User: The target is the periplasmic heavy metal sensor from Chlorobiales.

Target sequence: MKRIIFFSWLCLIAALPVQAQERTREGLDWTIQQLSARLKLTPEQEKKIEAIIYDTQEALKKDRESAEGNRWALMRAWRERIQEMDAKIESELQDEQKALYEELKKERRERMMQRIRERRGE

Starting nanobody, numbered sequentially: EVQLQASGGGLVQAGGSLRLSCAASGRSSSPYIIAWFRQAPGKEREFVTAILVRTGGTSYTDSVKGRFTISRDNAKNTVYLEMNSLKPEDTAVYYCATDNLFLWFWPGDPEDYNYWGQGTQVTVSS

Modelled complex:
């Protein structure tokens, strides 16, 4: 019966470790504060973007575990997840906010390129 | 290419204060973010605080808010952690770290940082 399945699912969620739930909340709070300050988000936008970021962070954690220290696989997964996240975030933004978001994306790309150069010894 | 040197640890009584320093050296460009982590015996490293060097944005874990203050001296390329009202629960090895790919994401995951300083021991006696 559908109600029995629903109760079982809720019990499993409620059993999540308290420490893991606190760490996830801290990560969401920091990221939303930085984005809201940079993009001038409305409260409604903050709530929608928070969900997008939560899903991205959870996906990246699973990718890191699956990569088992393979740095190339991790960088590829990171790029794909971030591109998906960017598209979802941009769909919630107004044109002026999208321009501000492009500045953040540029900073992220410059940091990635600097990291690649340092590993090459350039 | 970045080397981090954490210093300033020691033994203090509960309620006391310490100032930790994290000095960056090497041929690298200026870091965007510097974070402090700590690790108590038998526990995983946990986030304490971070500073976005260029904007001044800071984050603190809840257990240290109001007691710890992070700051930077650009002229000395050094980050400071002022620790006040210390508790026995603050006893740990403190590490500073930099080079986080997720510049504006939550800074509290130690696996996101490439460069780490040697730790400095802080012991708070009851």
């Amino acid at each position: 019966m559908k109600r029995i399945i629903f109760f079982s699912w809720l019990c499993l969620i409620a059993a999540l470790p308290v420490q893991a739930q606190e760490r996830t909340r801290e990560g969401l709070d920091w990221t939303i504060q930085q984005l809201s300050a940079r993009l001038k988000l409305t409260p409604e936008q903050e709530k929608k973007i928070e969900a997008i970021i939560y899903d991205t962070q959870e996906a990246l954690k699973k990718d890191r575990e699956s990569a088992e220290g393979n740095r190339w696989a991790l960088m590829r997964a990171w790029r794909e997840r971030i591109q998906e996240m960017d598209a979802k975030i941009e769909s919630e933004l107004q044109d002026e906010q999208k321009a501000l978001y492009e500045e953040l994306k540029k900073e992220r790309r410059e940091r990635m390129m600097q990291r690649i150069r340092e590993r090459r010894g350039e | 290419e970045v080397q981090l040197q954490a210093s300033g640890g020691g033994l203090v009584q509960a309620g006391g204060s310490l100032r930790l320093s994290c000095a960056a050296s090497g041929r690298s460009s200026s870091p965007y973010i510097i974070a402090w982590f700590r690790q108590a015996p038998g526990k995983e490293r946990e986030f304490v605080t971070a500073i976005l060097v260029r904007t001044g944005g800071t984050s603190y874990t809840d257990s240290v808010k109001g007691r710890f203050t992070i700051s930077r001296d650009n002229a000395k390329n050094t980050v400071y952690l002022e620790m006040n009202s210390l508790k026995p629960e603050d006893t740990a090895v403190y590490y500073c770290a930099t080079d986080n790919l997720f510049l504006w994401f939550w800074p509290g995951d130690p696996e996101d940082y490439n460069y780490w300083g040697q730790g400095t021991q802080v012991t708070v006696s009851s």

Reply: Every structure and outcome here is a computed prediction, with no binding measurements behind it.

User: Is p.Trp106Phe + p.Pro107Tyr, in the binder's CDR3 loop, likely to strengthen binding?

Reply: The starting design cannot be placed reliably, so its contacts are unknown. Yes, a large gain is predicted, and this becomes the baseline. Binder Phe106 rests against target Ile53, Thr56, Gln57 and Leu60, while binder Tyr107 meets target Trp30 and hydrogen-bonds to the Gly27 backbone. The two rings plausibly anchor the loop on separate patches.

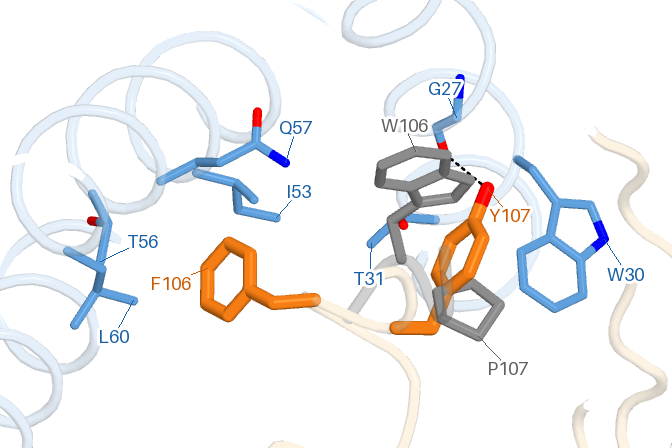
The p.Trp106Phe + p.Pro107Tyr mutations, old side chains gray and new orange, with target Gly27, Trp30, Ile53 and Leu60 in blue. Here and below, any dashes link polar atoms that lie close in one sampled model; the text counts only contacts that most of the models share.

User: Is binding worse or better with p.Glu111Trp + p.Asp112Trp?

Reply: In CDR3, Glu111 hydrogen-bonds through its backbone to target Arg115, and Asp112 forms a salt bridge with target Arg64. Predicted binding is far worse, so the baseline stays. No reliable pose remains, perhaps because bulky neutral rings suit these arginines less than acids do.

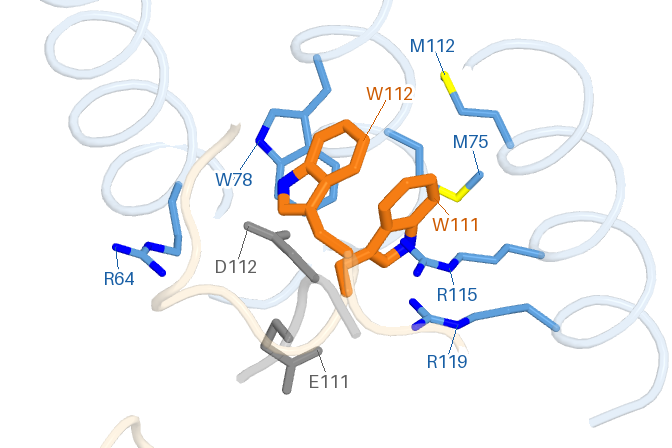
The p.Glu111Trp + p.Asp112Trp mutations with target Arg64, Trp78 and Arg115.

User: Does p.Asp99Asn + p.Tyr107Met compromise recognition?

Reply: CDR3 Asp99 pairs with target Arg111, and binder Tyr107 contacts target Gly27 and Trp30. Yes, modelled recognition is severely compromised, and both mutations are dropped. The binder has no dependable placement. Losing a charge and a hydrogen-bonding ring may remove two anchors at once.

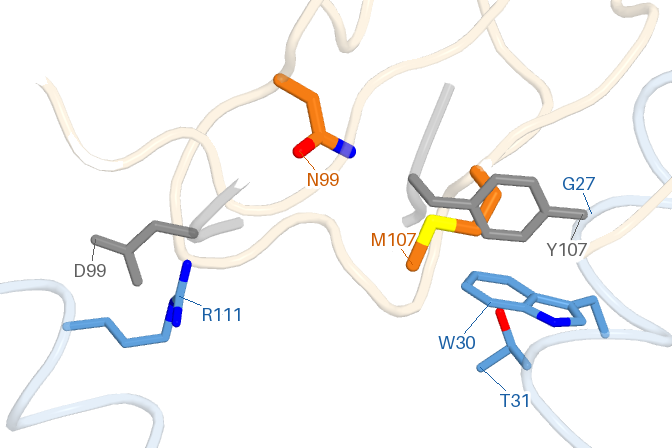
The p.Asp99Asn + p.Tyr107Met mutations with target Gly27, Trp30 and Arg111.

User: Is p.Gly57Ser + p.Asn114Arg likely to tighten binding?

Reply: CDR2 Gly57 only grazes target Trp30 and Gln34, and CDR3 Asn114 hydrogen-bonds to target Arg115. Yes, tighter binding is expected, and both join the baseline. Binder Ser57 hydrogen-bonds to target Trp30 and Gln34, while binder Arg114 lies along target Arg115 and forms a salt bridge with Glu118. Binder Glu111 also pairs with target Arg64. These polar links may together explain the gain.

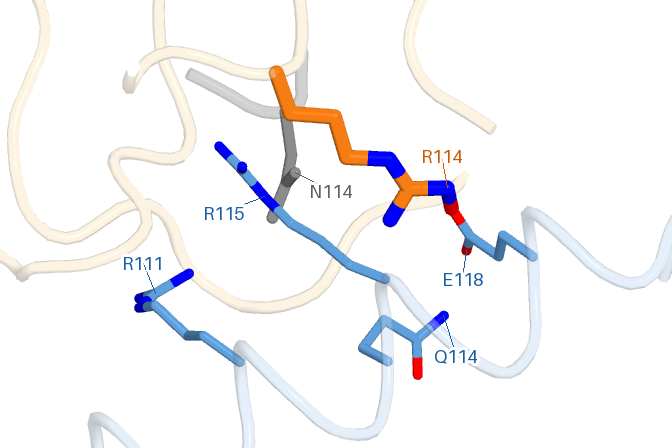
The p.Asn114Arg mutation with target Arg115 and Glu118.

User: Is binding worse or better with p.Asp99Thr + p.Phe105Ile?

Reply: Binder Asp99 makes a backbone hydrogen bond to target Arg115. CDR3 Phe105 makes one to target Thr31 and nestles among Thr31, Leu35, Ile53 and Met85. Binding is predicted to be worse, so the baseline holds. The pose changes, binder Thr99 has no stable contact, and Ile105 reaches only target Thr31 and Met85. Isoleucine may be too short to span this hydrophobic patch.

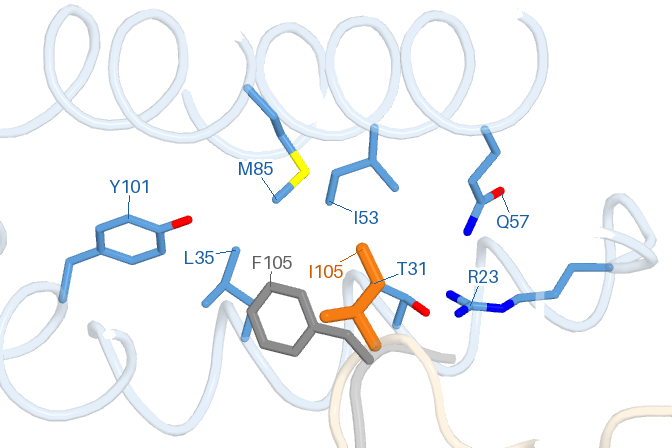
The p.Phe105Ile mutation with target Thr31, Leu35, Ile53 and Met85.

User: Does p.Leu101Ile + p.Phe102Met impair recognition?

Reply: In CDR3, Leu101 touches target Trp78, Met112 and Arg115, and Phe102 touches target Trp78 and Ile82. Yes, predicted recognition suffers greatly, and the pair is rejected. Binder Ile101 contacts only target Trp78, adding a backbone hydrogen bond, while Met102 extends to target Leu60 as well. Binder Asp99 and Tyr107 lose their hydrogen bonds to target Arg115 and Gly27, suggesting that the loop sits less well in this sequence context.

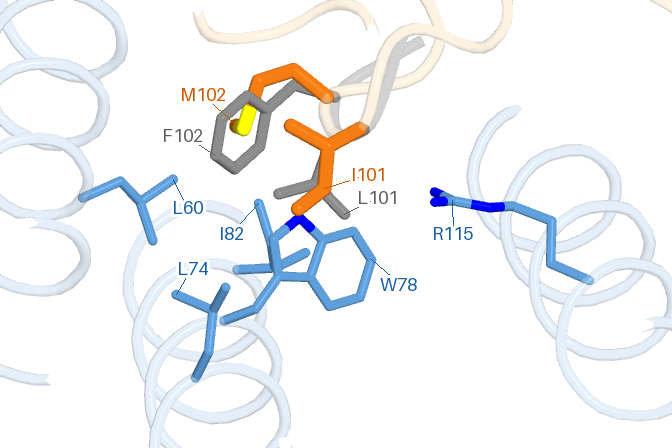
The p.Leu101Ile + p.Phe102Met mutations with target Trp78 and Ile82, the old binder overlaid on the new pose.

User: Should p.Ser28Thr + p.Trp104Phe + p.Gly108Arg strengthen binding?

Reply: CDR1 Ser28 and CDR3 Gly108 have no lasting contacts. Binder Trp104 lies against target Thr31, Gln34, Leu35 and Leu104, hydrogen-bonding to Thr31. Yes, binding is predicted to strengthen, and all three are kept. Binder Phe104 preserves the packing and its backbone hydrogen bond, so the indole's own bond seems dispensable. Binder Arg108 reaches target Glu26 and Gly27, where a positive charge may help, while Thr28 stays uninvolved.

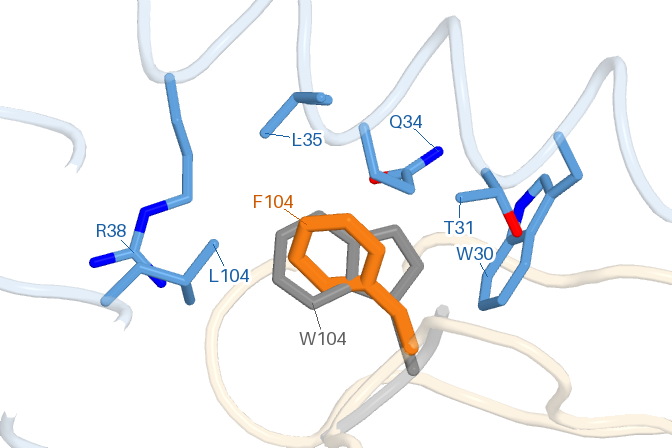
The p.Trp104Phe mutation with target Thr31, Gln34, Leu35 and Leu104.

User: Is binding worse or better with p.Ser59His + p.Asn100Phe + p.Tyr113Val?

Reply: CDR2 Ser59 rests on target Trp30. In CDR3, Asn100 has no stable partner and Tyr113 brushes target Arg115. Computed binding is much worse, leaving the baseline unchanged. Binder His59 touches target Glu26 and Trp30, while Phe100 and Val113 merely skim target Arg111 and Arg115, respectively. Binder Asp99 loses its backbone bond to target Arg115, but the contacts do not clearly explain so large a drop.

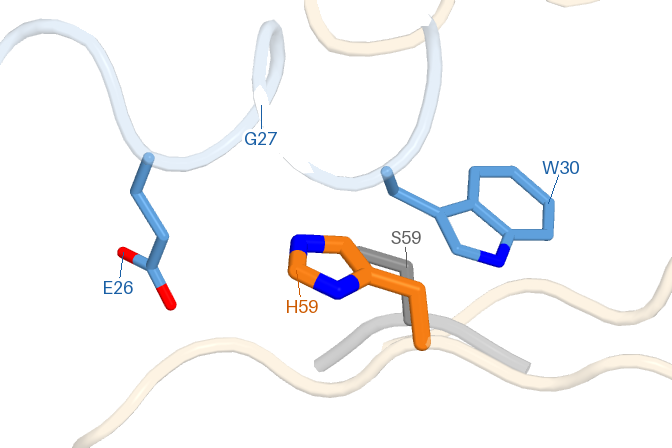
The p.Ser59His mutation with target Glu26, Gly27 and Trp30.

User: Does p.Phe102Met + p.Arg114Asn compromise recognition?

Reply: Binder Phe102 touches target Trp78 and Ile82. Binder Arg114 pairs with target Glu118 but sits near the positive Arg115. No, predicted recognition improves, giving a new baseline. Binder Met102 keeps both contacts and adds target Arg108, and the restored Asn114 lies against target Arg115. Flexible packing and reduced repulsion may outweigh losing the salt bridges to target Glu118 and, from binder Asp112, to target Arg64.

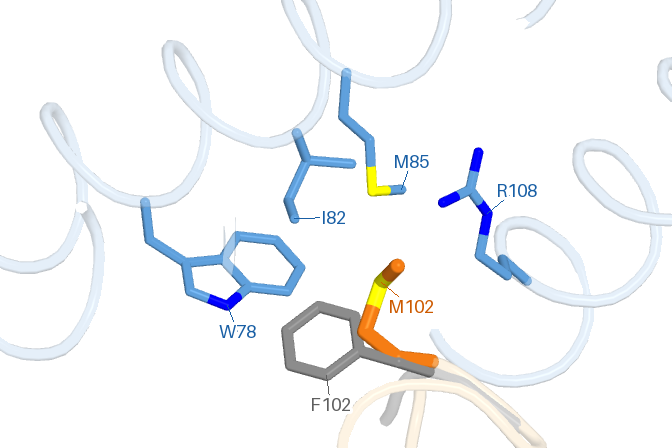
The p.Phe102Met mutation with target Trp78, Ile82 and Arg108.

User: Is p.Leu52Ile + p.Arg54Lys + p.Phe104Thr likely to strengthen binding?

Reply: In CDR2, Leu52 meets target Trp30 and Gln34, and Arg54 has no persistent contact. Binder Phe104 covers target Trp30, Thr31, Gln34, Leu35 and Leu104. No, weaker binding is expected, and none is kept. The CDR2 replacements behave like their predecessors, but binder Thr104 retains only target Trp30 and a backbone bond to Thr31. Lost hydrophobic coverage is a likely cause.

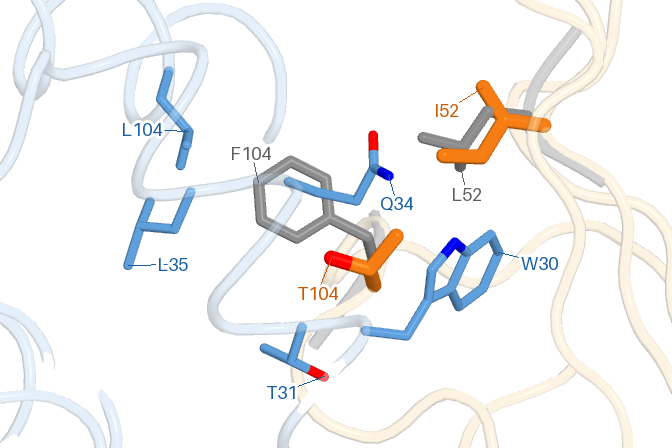
The p.Leu52Ile + p.Phe104Thr mutations with target Trp30, Gln34 and Leu35.

User: Is binding worse or better with p.Met102Ser + p.Phe105Gly?

Reply: Binder Met102 contacts target Trp78, Ile82 and Arg108, and binder Phe105 contacts target Thr31, Leu35, Ile53 and Met85. The prediction is far worse, so the baseline stands. No trustworthy pose emerges, probably because serine and glycine offer too little nonpolar surface to bury against these helices.

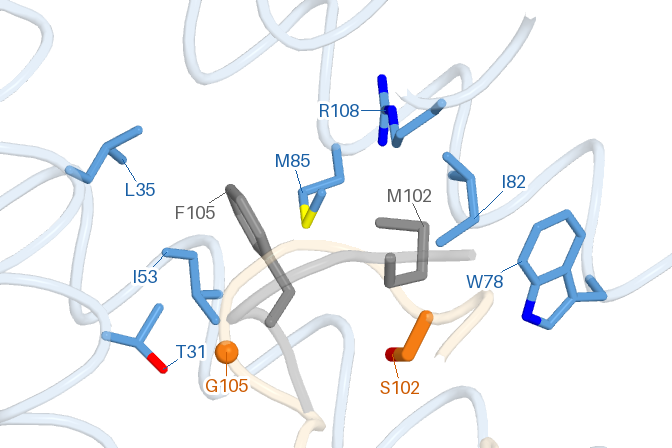
The p.Met102Ser + p.Phe105Gly variant overlaid on the earlier pose, with target Leu35, Trp78 and Met85.

User: Does p.Arg27Tyr + p.Leu101Gln + p.Phe105Leu harm recognition?

Reply: CDR1 Arg27 grazes the target's C-terminal end, binder Leu101 touches target Arg111, Met112 and Arg115, and Phe105 occupies its hydrophobic patch. No, modelled recognition is about the same, and the baseline is retained. Binder Tyr27 has no stable contact, Gln101 meets target Trp78, and Leu105 keeps only target Leu35. Binder Phe106 picks up target Met85, which may partly compensate.

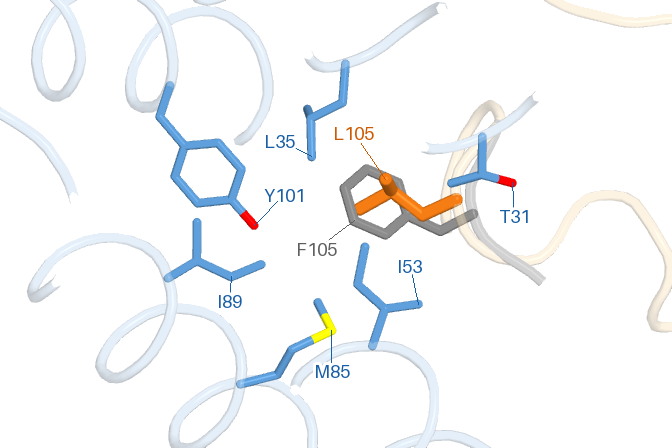
The p.Phe105Leu mutation with target Leu35, Ile53 and Met85.

User: Is p.Asp99Tyr + p.Asp112Ile predicted to strengthen binding?

Reply: Binder Asp99 holds target Arg115 by a salt bridge and a backbone hydrogen bond, while Asp112 skims target Trp78. No, much weaker binding is predicted, and both are discarded. Binder Ile112 settles against target Trp78, but Tyr99 finds no lasting partner. Binder Leu101 loses target Arg115 and Met102 loses target Trp78, so the acids may help position the loop.

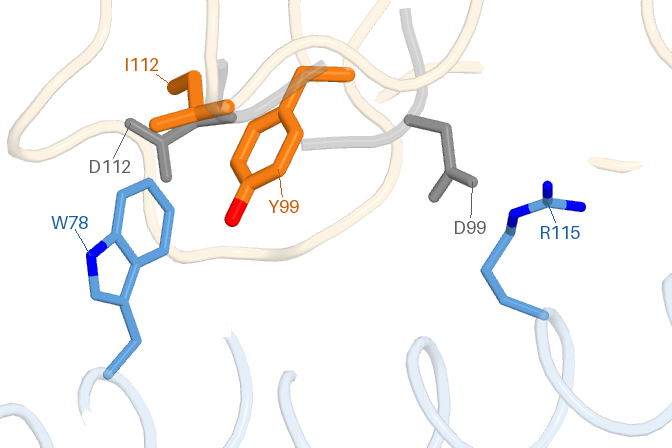
The p.Asp99Tyr + p.Asp112Ile mutations with target Trp78 and Arg115.

User: Is binding worse or better with p.Leu101Val + p.Phe105Leu + p.Arg108Gly?

Reply: Binder Leu101 touches target Arg111, Met112 and Arg115, and Phe105 spans the patch around target Leu35. Binder Arg108 touches target Gly27 and pairs with Glu26. Modelled binding is far worse, so nothing carries forward. Binder Val101 keeps leucine's partners, Leu105 holds only target Leu35, and Gly108 loses contact. Binder Asp99 switches from target Arg115 to Arg111. Since Leu105 appeared in a neutral round, the lost or shifted salt bridges may matter more.

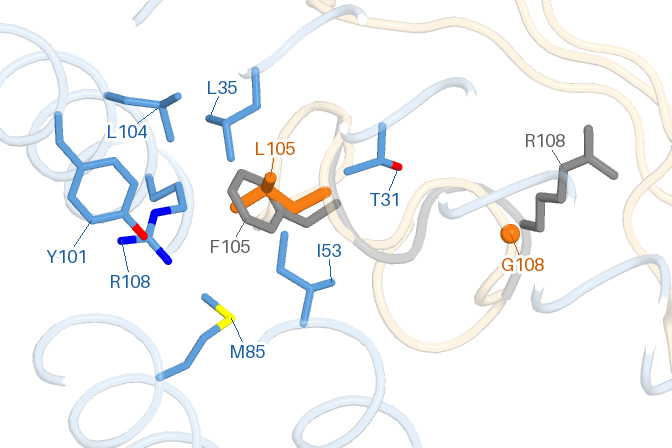
The p.Phe105Leu + p.Arg108Gly mutations with target Leu35, Ile53 and Met85.

User: Does p.Tyr32Ser + p.Leu101Val + p.Phe106Asn compromise recognition?

Reply: CDR1 Tyr32 hydrogen-bonds to target Arg38 and touches Glu107 and Arg111. Binder Leu101 sits as before, and Phe106 covers target Thr56, Gln57, Leu60 and Ile82. Yes, computed recognition falls sharply, and the baseline stays. In an altered pose, binder Ser32 meets target Gln34, Val101 meets target Glu107, Arg108 and Arg111, and binder Asn106 has no stable contact. Small polar groups probably cannot replace the two rings.

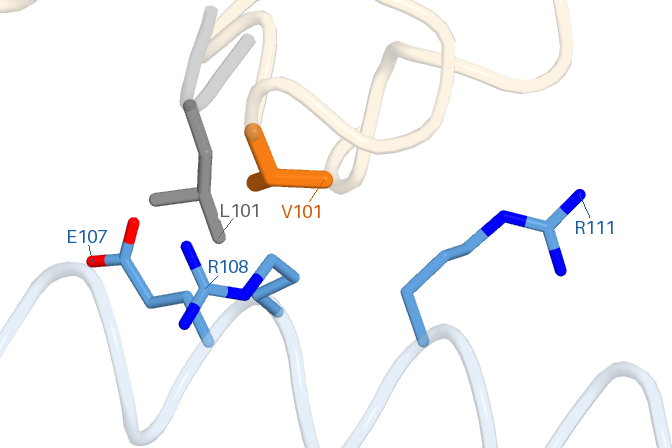
The p.Leu101Val mutation with target Glu107, Arg108 and Arg111, the old binder overlaid on the new pose.

User: Is p.Ser59Gly + p.Leu101Ile + p.Leu103Gly likely to strengthen binding?

Reply: Binder Ser59 touches target Trp30, Leu101 touches target Arg111, Met112 and Arg115, and CDR3 Leu103 touches target Glu107 and Arg108. Yes, a gain is predicted, and all three enter the baseline. Both glycines hardly reach the target, but binder Ile101 fits among target Trp78, Arg108, Met112 and Arg115, with a backbone hydrogen bond to Arg111. A nearby glycine may let the loop seat isoleucine better than in its earlier round.

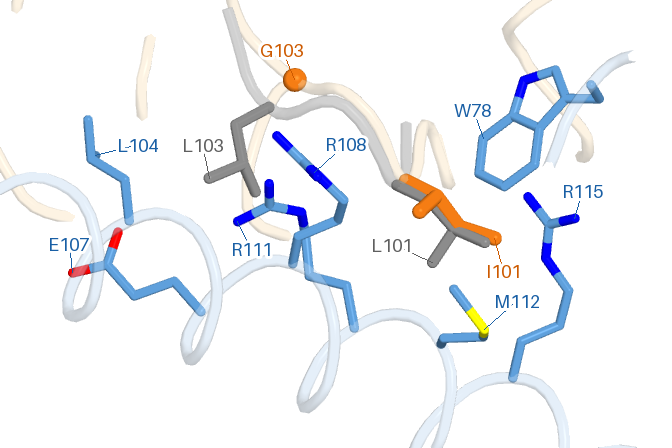
The p.Leu101Ile + p.Leu103Gly mutations with target Trp78, Arg108, Arg111 and Met112.

User: Is binding worse or better with p.Ile101Leu + p.Phe105Gly?

Reply: Binder Ile101 has the contacts just described, and Phe105 lies among target Leu35, Ile53, Met85 and Tyr101. Predicted binding is far worse, and neither is adopted. Binder Leu101 still touches target Trp78, Arg111, Met112 and Arg115, but Gly105 offers only a backbone hydrogen bond to target Gln57. As leucine served earlier baselines, the missing ring is the likelier cause.

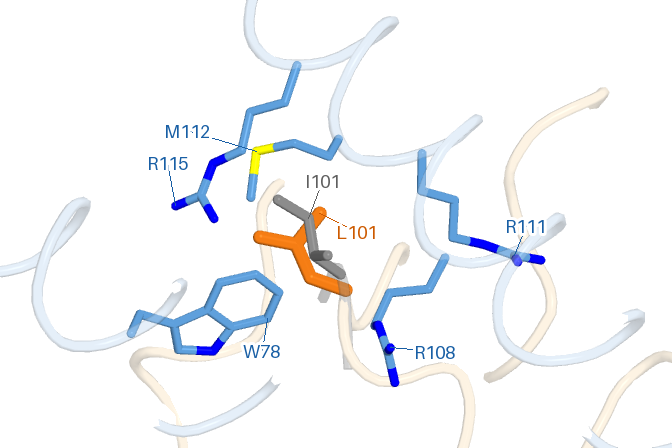
The p.Ile101Leu mutation with target Trp78, Arg111, Met112 and Arg115.

User: Which design is best overall?

Reply: The baseline formed by p.Ser59Gly + p.Leu101Ile + p.Leu103Gly is predicted to bind far better than the start, with a confidently modelled interface. Relative to the start, it carries p.Ser28Thr + p.Gly57Ser + p.Ser59Gly + p.Leu101Ile + p.Phe102Met + p.Leu103Gly + p.Trp104Phe + p.Trp106Phe + p.Pro107Tyr + p.Gly108Arg.

Final sequence: EVQLQASGGGLVQAGGSLRLSCAASGRTSSPYIIAWFRQAPGKEREFVTAILVRTGSTGYTDSVKGRFTISRDNAKNTVYLEMNSLKPEDTAVYYCATDNIMGFFFYRDPEDYNYWGQGTQVTVSS

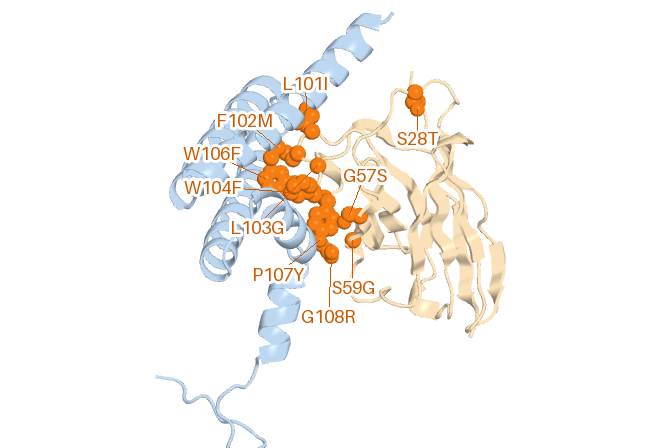
The final complex, target pale blue and binder pale orange, with side chains that differ from the start as orange spheres.

User: What does this target want from a binder?

Reply: The predictions favor a hydrophobic CDR3 laid across the target's helices. Binder Phe104, Phe105 and Phe106 cover the surface around target Leu35, Ile53, Leu60 and Met85, while binder Tyr107 meets target Gly27 and Trp30. Binder Ile101 and Met102 suit the region around target Trp78, though context matters: they fare badly when first paired, yet both belong to the best design.

Around that core, the predictions favor matched polar groups: binder Ser57 with target Trp30 and Gln34, binder Asp99 with target Arg115, binder Arg108 with target Glu26, and binder Asp109 with target Arg64.

They disfavor small or polar replacements at binder positions 104 to 106, substitutions of Asp99, and bulky nonpolar groups in place of binder Glu111 and Asp112. Every round combines mutations, so these preferences for individual positions remain inferences.